Nanobody design against a bacterial M23 peptidase domain

The target is a bacterial protein containing a peptidase M23 domain. Its site lies across several strands and adjoining loops, where hydrophobic Val45, Phe46, Phe50, Ile58 and Leu68 are accompanied by polar Lys43, Gln60, His66 and Arg106. All structures and binding effects here come from computation, not experiment.

Target sequence: MTQPARGKLVQRFGQDTKTGSSAKGATFETRLRAQVVAPFDGKVVFAGPFKGYGQILIIQHGDAYHTLLAGIARVDATLGQLLLAGEPVGVMGSQEAGTRLYVEVRRKGQPVNPLPWFTAARDKVRG

Starting nanobody: QVQLQESGGGLVQAGGSLRLSCAASGNISSTDLMGWYRQAPGKEREFVAAILGNTFKLYADSVKGRFTISRDNAKNTVYLQMNSLKPEDTAVYYCASLSSGYWGQGTQVTVSS

Predicted structure:
Amino acid sequence: MTQPARGKLVQRFGQDTKTGSSAKGATFETRLRAQVVAPFDGKVVFAGPFKGYGQILIIQHGDAYHTLLAGIARVDATLGQLLLAGEPVGVMGSQEAGTRLYVEVRRKGQPVNPLPWFTAARDKVRG
Amino acid sequence: QVQLQESGGGLVQAGGSLRLSCAASGNISSTDLMGWYRQAPGKEREFVAAILGNTFKLYADSVKGRFTISRDNAKNTVYLQMNSLKPEDTAVYYCASLSSGYWGQGTQVTVSS
Repeated sequence: MTQPARGKLVQRFGQDTKTGSSAKGATFETRLRAQVVAPFDGKVVFAGPFKGYGQILIIQHGDAYHTLLAGIARVDATLGQLLLAGEPVGVMGSQEAGTRLYVEVRRKGQPVNPLPWFTAARDKVRG
Repeated sequence: QVQLQESGGGLVQAGGSLRLSCAASGNISSTDLMGWYRQAPGKEREFVAAILGNTFKLYADSVKGRFTISRDNAKNTVYLQMNSLKPEDTAVYYCASLSSGYWGQGTQVTVSS
């Protein structure tokens, strides 16, 4: 349930990219100024701007999991901040170019399909 | 406690290369997000590169294509290979465990024109 922002899935994990590699995350097309939330309880371990990709936020969830969120227009969370699932962490852009949110989930550093984790793991990751 | 020790800094001519090392004295999880930051005199500390596991790597735009971050978990060490160095790369370089909040003391890199 705790998808980081409301939106349509426009790229699936494992889908071929234009560079010939497989996608390591999922991309969502959001509404303008969509709220971005933490998908699980965690700690912010990186927040910063990236040329061409908006802001990037990385959240550590316990010992083994990380979520990377990219394409955020404004990140409101700060390095070291503890987050609860569903807590607002930023907003998507006010123009069409700023409405693609890239989501990557990594287990022990390896990318995994994020979609099952949003619906199946919501209550299990909380603790 | 974890202590981080940088090494490999020094004086190098523009266009040259250096390899920085960051050795940890305690256990750092292979899932810790490790990073390199740098600070030039009179400037704020800025992000250079980060690595999660051995496969996820993130670089500042100013160093993309020239710097490579890597780690050797058996040696508990993170590396920064710096190629095609420019005078603007002159700074103190700091290693950090971003997951744990530990920072090294820094190593000076000076690139002469």

Numbering runs sequentially along each chain, with no antibody scheme. Swapped residues always belong to the nanobody, and the residues they contact belong to the target. Each round modifies the incumbent, the best design so far, and is compared with it.

Round one combines Leu58Val in CDR2, where leucine packs against Phe46 and Phe50, with Leu98Met in CDR3, where leucine grazes Val45 and Phe46. Predicted binding is weaker, and the starting design stays. No reliable pose emerges, so explanations are tentative, but valine may be too short for the aromatic pair.

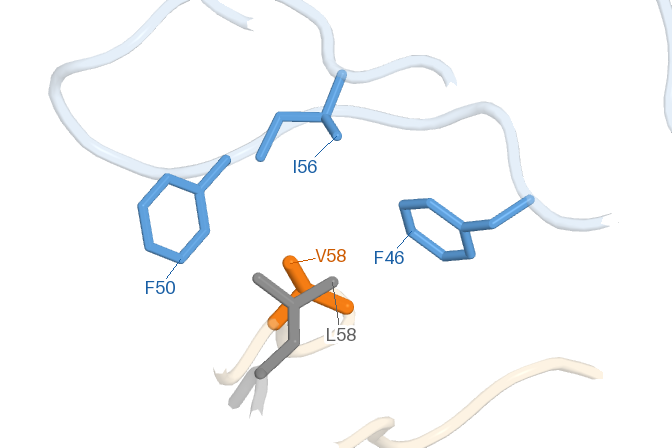
Leu58Val near target Phe46, Phe50 and Ile56, with the old side chain gray, the new one orange and target residues blue. These views use one predicted model apiece and draw its polar contacts as dashes; the description keeps to bonds found in a majority of the models.

Round two pairs Leu98Ile with Phe56Tyr, changing a CDR2 ring that rests on the target's Ile58, Leu68 and Arg106. The predicted effect is strongly negative, and both swaps are dropped. The pose is uncertain; burying a hydroxyl in a largely hydrophobic patch could be costly.

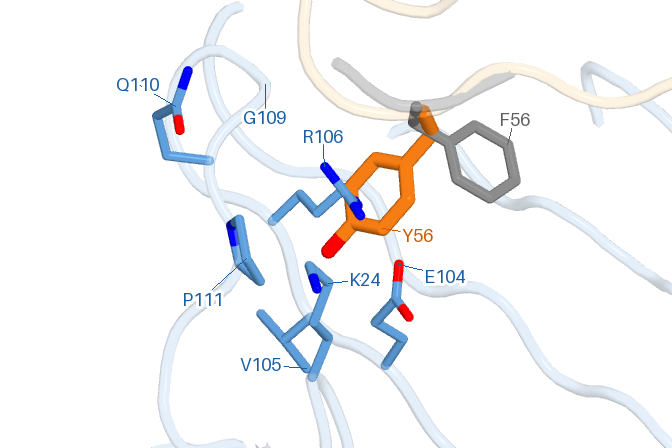
Phe56Tyr overlaid on the earlier pose, near target Lys24, Glu104 and Arg106.

Round three tries Thr31Leu and Asn54Thr. In CDR1, Thr31 hydrogen-bonds to the Asp63 backbone, bonds through its own backbone to His66 and touches Lys108, while Asn54 in CDR2 has no steady partner. The variant is predicted to bind worse and is set aside. Its placement is unresolved, though leucine cannot supply threonine's side-chain hydrogen bond.

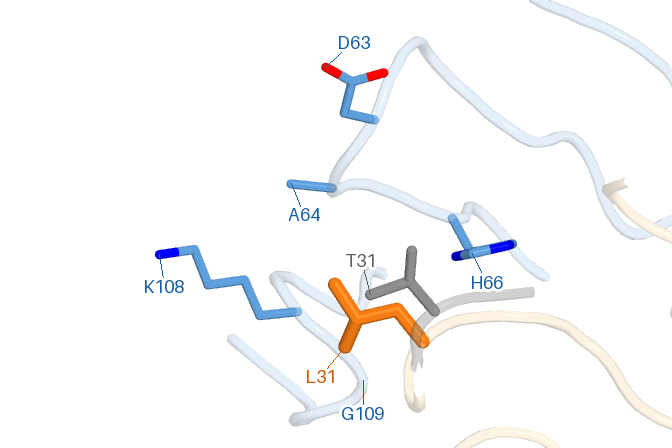
Thr31Leu near target Asp63, His66 and Lys108.

In round four, Phe56Val and Leu58Gln alter the CDR2 residues covering the target's Ile58, Leu68, Phe46 and Phe50, alongside Leu98Ile. The combination is predicted to destabilize the complex, leaving the incumbent in place. No dependable model results, but a smaller residue and a polar one would plausibly cover this hydrophobic surface poorly.

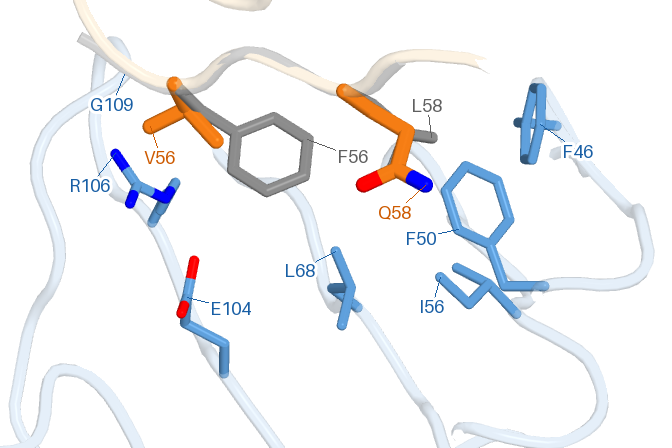
Leu58Gln and Phe56Val overlaid on the earlier pose, near target Phe46, Phe50 and Leu68.

Round five brings Leu33Phe in CDR1, where leucine packs only on Val45, and Leu98Thr, at the light contact with Val45 and Phe46. Predicted binding is stronger, and both swaps carry forward. Phe33 spans the target's Val45, Phe46 and Ile58, while Thr98 hydrogen-bonds to the Val45 backbone and packs against Val45 and Leu79. Nanobody Leu52 also reaches Gly109. These gains apparently outweigh the lost hydrogen bonds from nanobody Thr31 to His66 and Thr55 to Arg106.

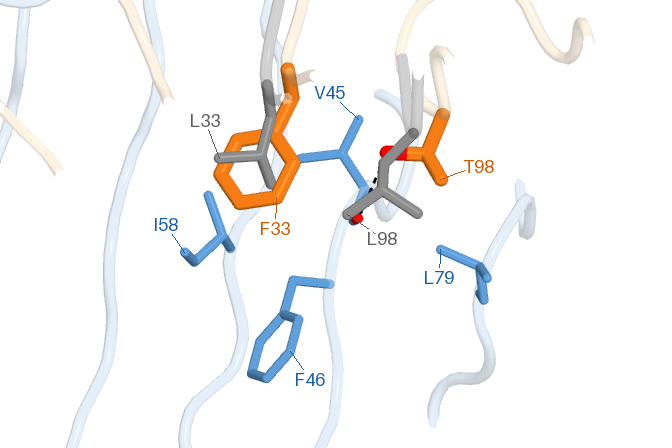
Leu33Phe and Leu98Thr with target Val45, Phe46, Ile58 and Leu79.

Round six applies Thr31Tyr, beside Asp63 and Lys108, and Phe56Glu, over the target's Ile58, Leu68 and Arg106. This pair is predicted to be very damaging and is discarded. With no trustworthy pose, one can only suspect that tyrosine crowds the loops or that glutamate's charge suits the hydrophobic residues poorly.

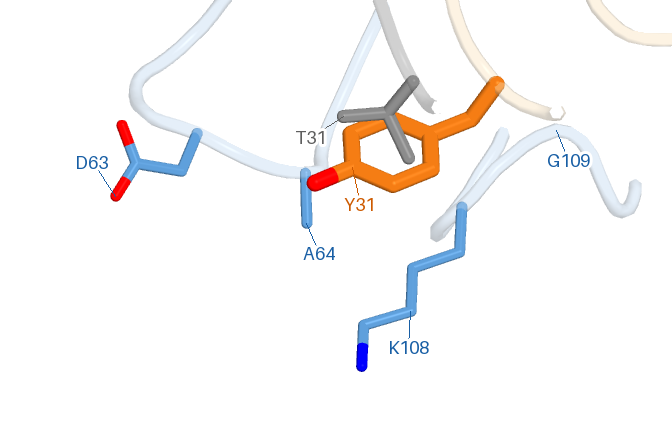
Thr31Tyr near target Asp63, Lys108 and Gly109.

Round seven tests Phe33Tyr, Thr55Trp and Ser99Asp. Phe33 covers the Val45 patch, Thr55 in CDR2 brushes Gly109 and Gln110, and Ser99 in CDR3 hydrogen-bonds to Gln60 and, through its backbone, to Lys43. Predicted binding is much weaker, so none is kept. The complex cannot be placed confidently; a buried hydroxyl at 33 is one possible cause.

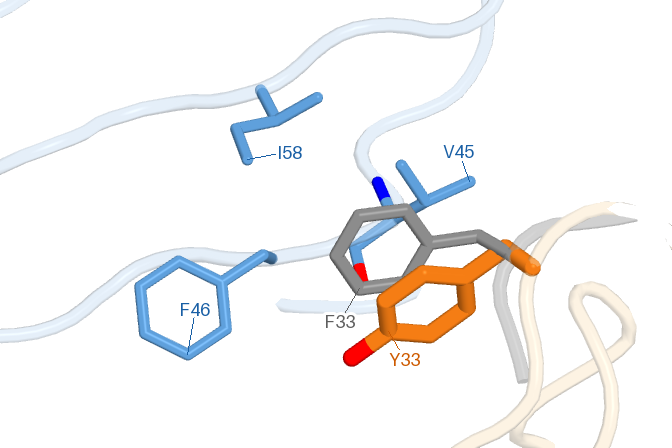
Phe33Tyr overlaid on the earlier pose, near target Val45, Phe46 and Ile58.

Round eight joins Thr31Lys, at the Asp63 and Lys108 contact, with Leu58Phe, against Phe46 and Phe50. The design is predicted to bind far worse, and the incumbent holds. No clear pose forms. Lysine may be repelled by Lys108, or the new ring may not fit.

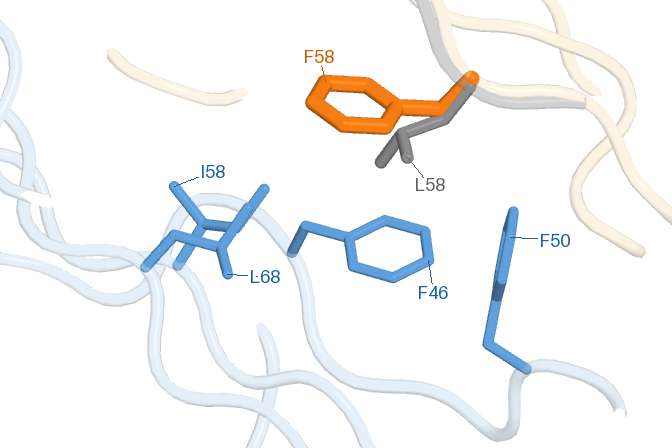
Leu58Phe overlaid on the earlier pose, near target Phe46, Phe50 and Leu68.

Round nine makes Asp32Gln, at a CDR1 position without steady contacts, and Ser99Tyr, where serine bonds to Lys43 and Gln60. The predicted effect is positive, making this the incumbent. Tyr99 keeps the backbone bond to Lys43 and lies against Lys43, Val45 and Gln60, whereas Gln32 only grazes Gln60. The broader packing probably compensates for losing serine's bond to Gln60 and nanobody Thr31's bond to Asp63.

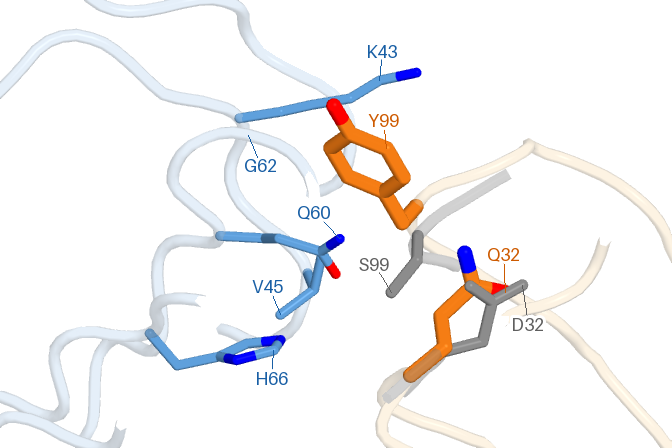
Ser99Tyr and Asp32Gln with target Lys43, Val45 and Gln60.

Round ten combines Thr55Ser, at a faint contact with Arg106, Gly109 and Gln110, Leu58Phe at the aromatic pair, and Tyr99Arg on Lys43, Val45 and Gln60. These are predicted to destabilize the complex greatly and are not retained. The pose is unreliable, but arginine would put positive charge beside Lys43, and Phe58 again accompanies a large decline.

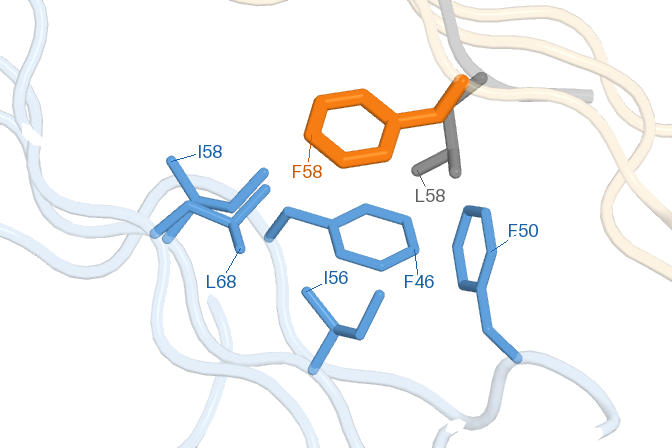
Leu58Phe near target Phe46, Phe50 and Ile56.

Round eleven changes CDR2 through Gly53Asp and Thr55Leu; both old residues skim Gly109, and Thr55 also Arg106 and Gln110. The predicted effect is sharply negative, so the incumbent stands. Without a settled pose the cause is unclear, although the loop may need glycine's small size or flexibility.

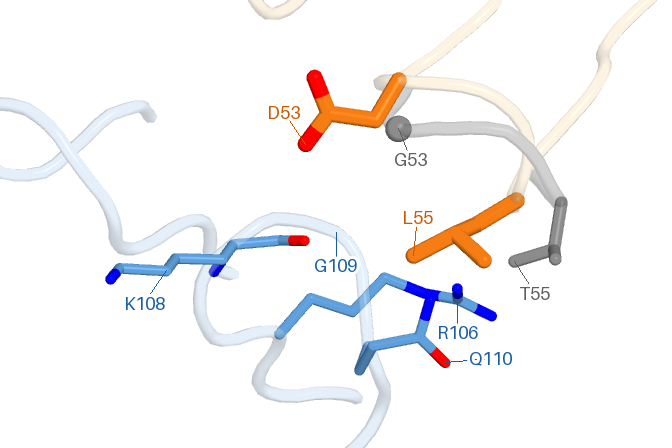
Thr55Leu and Gly53Asp overlaid on the earlier pose, near target Arg106, Lys108 and Gly109.

Round twelve tries Phe33Trp on the Val45 patch, Leu52Asp at CDR2's contact with His66, and Tyr99Phe beside Lys43 and Gln60. The set is predicted to be severely damaging and is abandoned. No firm pose appears. Tryptophan may be oversized or aspartate too polar, so little can be concluded about tyrosine's hydroxyl.

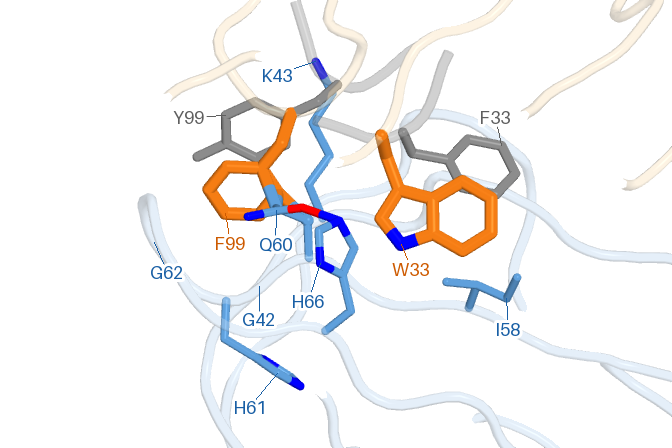
Tyr99Phe and Phe33Trp near target Lys43, Ile58, Gln60 and His66.

Round thirteen revisits the His66 and Lys43 contacts with Leu52Trp and Tyr99Asn, respectively. Predicted binding is far weaker, and neither swap survives. The arrangement is undetermined, but tryptophan could crowd His66 while asparagine gives up the ring's packing.

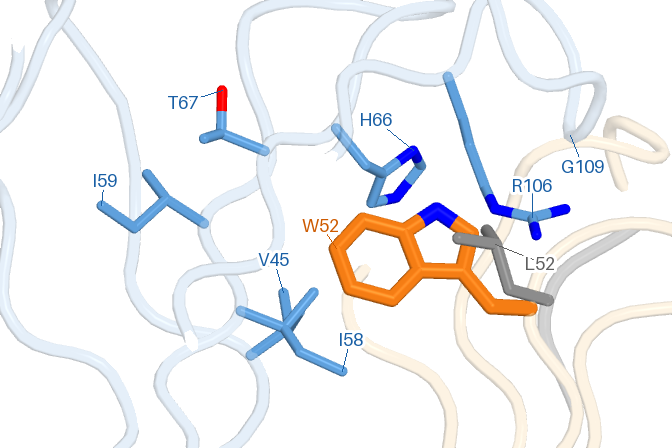
Leu52Trp overlaid on the earlier pose, near target Ile58, His66 and Arg106.

Round fourteen pairs Asn54Thr, at a position without a steady partner, with Thr55Asp, where threonine lightly meets Arg106, Gly109 and Gln110. The pair is predicted to stabilize the complex and is adopted. Asp55 forms salt bridges with Lys24 and Arg106, although nanobody Phe56 stops packing on Arg106. Thr54 still makes no lasting contact, so charge pairing is the likelier explanation.

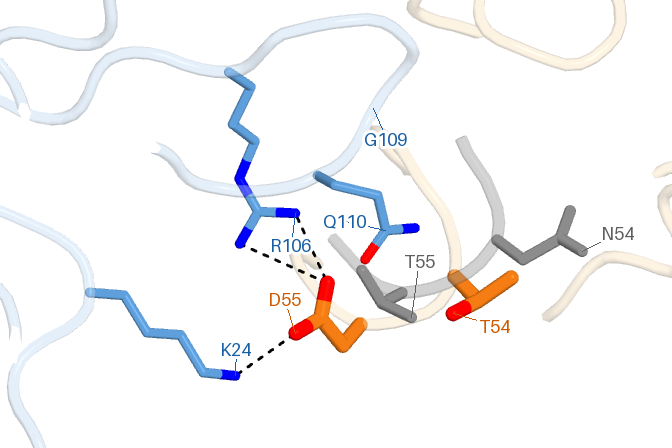
Thr55Asp and Asn54Thr with target Lys24, Arg106 and Gly109.

Round fifteen introduces Thr31Ser at the Lys108 contact, Lys57Thr at a CDR2 position with no steady contact, and Leu58Ile against Phe46 and Phe50. Together they are predicted to be advantageous, and all carry forward. Ser31 still touches Lys108, Thr57 remains unengaged, and nanobody Ile58 packs only on Phe46. Meanwhile nanobody Phe56 gains Phe50 and Leu52 gains Leu68. CDR2 may sit more snugly, though no single swap can be credited.

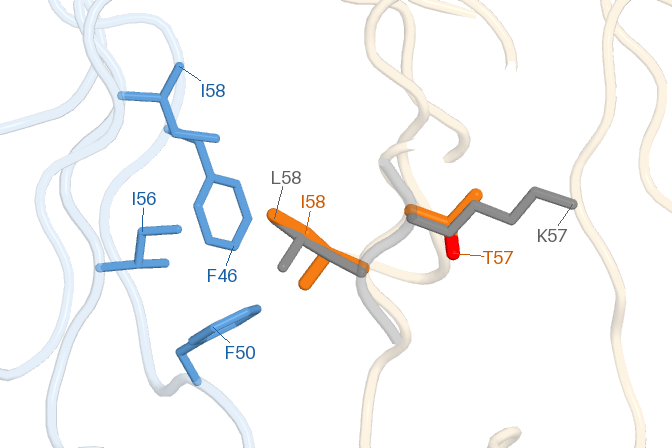
Leu58Ile and Lys57Thr near target Phe46, Phe50, Ile56 and Ile58.

Round sixteen tests Ile58Lys, on Phe46, and Thr98Phe, where threonine bonds to the Val45 backbone and touches Leu79. The variant is predicted to bind much worse and is passed over. Its pose is doubtful, but it loses a hydrogen-bonding hydroxyl and puts charge at a hydrophobic contact.

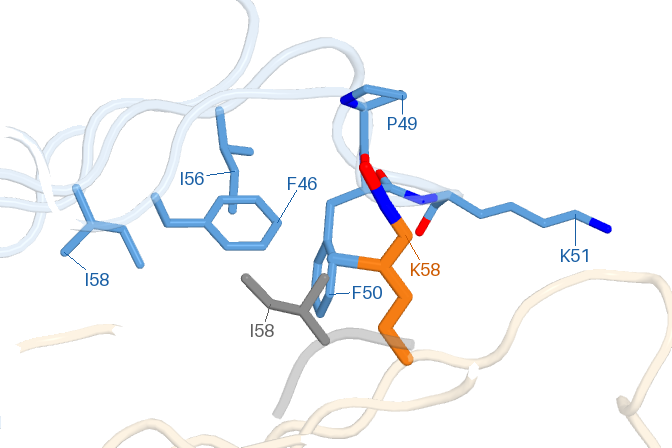
Ile58Lys near target Phe46, Phe50 and Lys51.

Round seventeen restores starting residues with Phe33Leu and Tyr99Ser, replacing the rings on either side of the shared Val45 contact. The predicted effect is negative, so both rings stay. Leu33 touches only Val45, and Ser99 bonds to Lys43 and Gln60 without tyrosine's packing. Nanobody Thr98 gains a backbone bond to Lys43, but Phe56 loses the target's Ile58. This supports the value of the two rings together, without separating them.

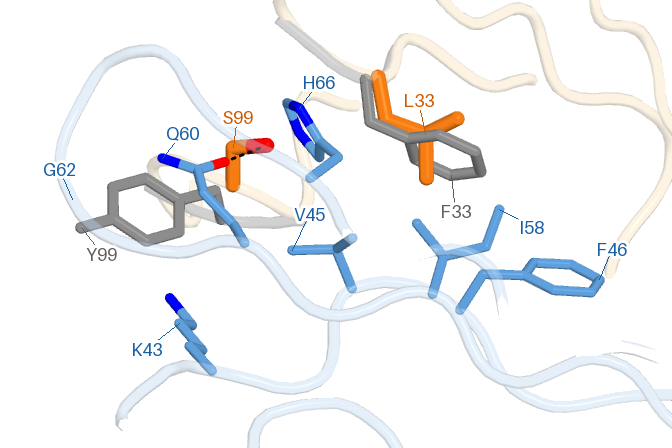
Tyr99Ser and Phe33Leu with target Lys43, Val45, Phe46 and Gln60.

Round eighteen combines Phe33Lys, over the target's Val45, Phe46 and Ile58, with Gly53Arg, next to Gly109. Predicted binding is much weaker, and the incumbent remains. No convincing pose is found; positive charge probably suits neither the hydrophobic patch nor the loop carrying Lys108.

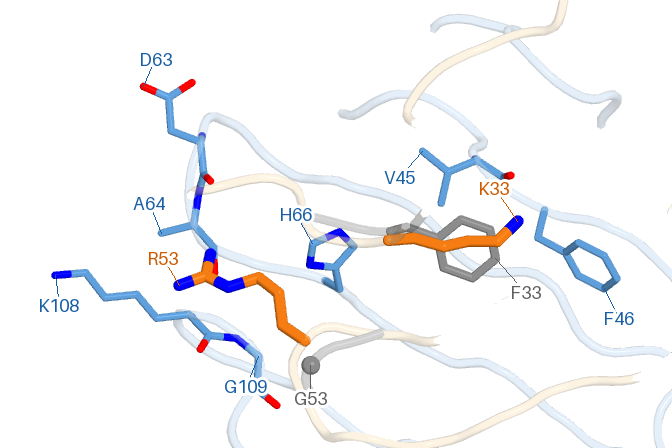
Phe33Lys and Gly53Arg overlaid on the earlier pose, near target Val45, Phe46, Lys108 and Gly109.

The best design overall comes from round fifteen. It has a confidently modelled interface and is predicted to bind far better than the start, carrying Thr31Ser, Asp32Gln, Leu33Phe, Asn54Thr, Thr55Asp, Lys57Thr, Leu58Ile, Leu98Thr and Ser99Tyr.

Final nanobody: QVQLQESGGGLVQAGGSLRLSCAASGNISSSQFMGWYRQAPGKEREFVAAILGTDFTIYADSVKGRFTISRDNAKNTVYLQMNSLKPEDTAVYYCASTYSGYWGQGTQVTVSS

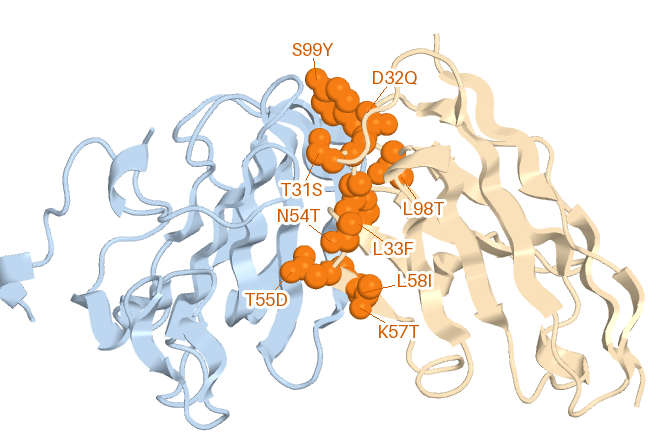
The final complex, target pale blue and nanobody pale orange, with side chains that differ from the start as orange spheres.

The predictions favor close hydrophobic packing with polar anchors around it. Phenylalanine at nanobody position 33 covers the target's Val45, Phe46 and Ile58, and another at 56 covers its Phe50, Ile56, Ile58 and Leu68. Medium aliphatic residues suit 52, against His66, Leu68 and Arg106, and 58, which joins framework Phe47 on target Phe46. Around this core, the models favor aspartate at 55 for Lys24 and Arg106, threonine at 98 for the Val45 backbone, tyrosine at 99 along Lys43 and Gln60, a small residue at 31 and glycine at 53. They disfavor charge or added polarity in the core, bulkier residues at 31, 33, 52, 53 and 58, and positive charge near the target's lysines. Because every round changes several residues, these single-position preferences remain inferences.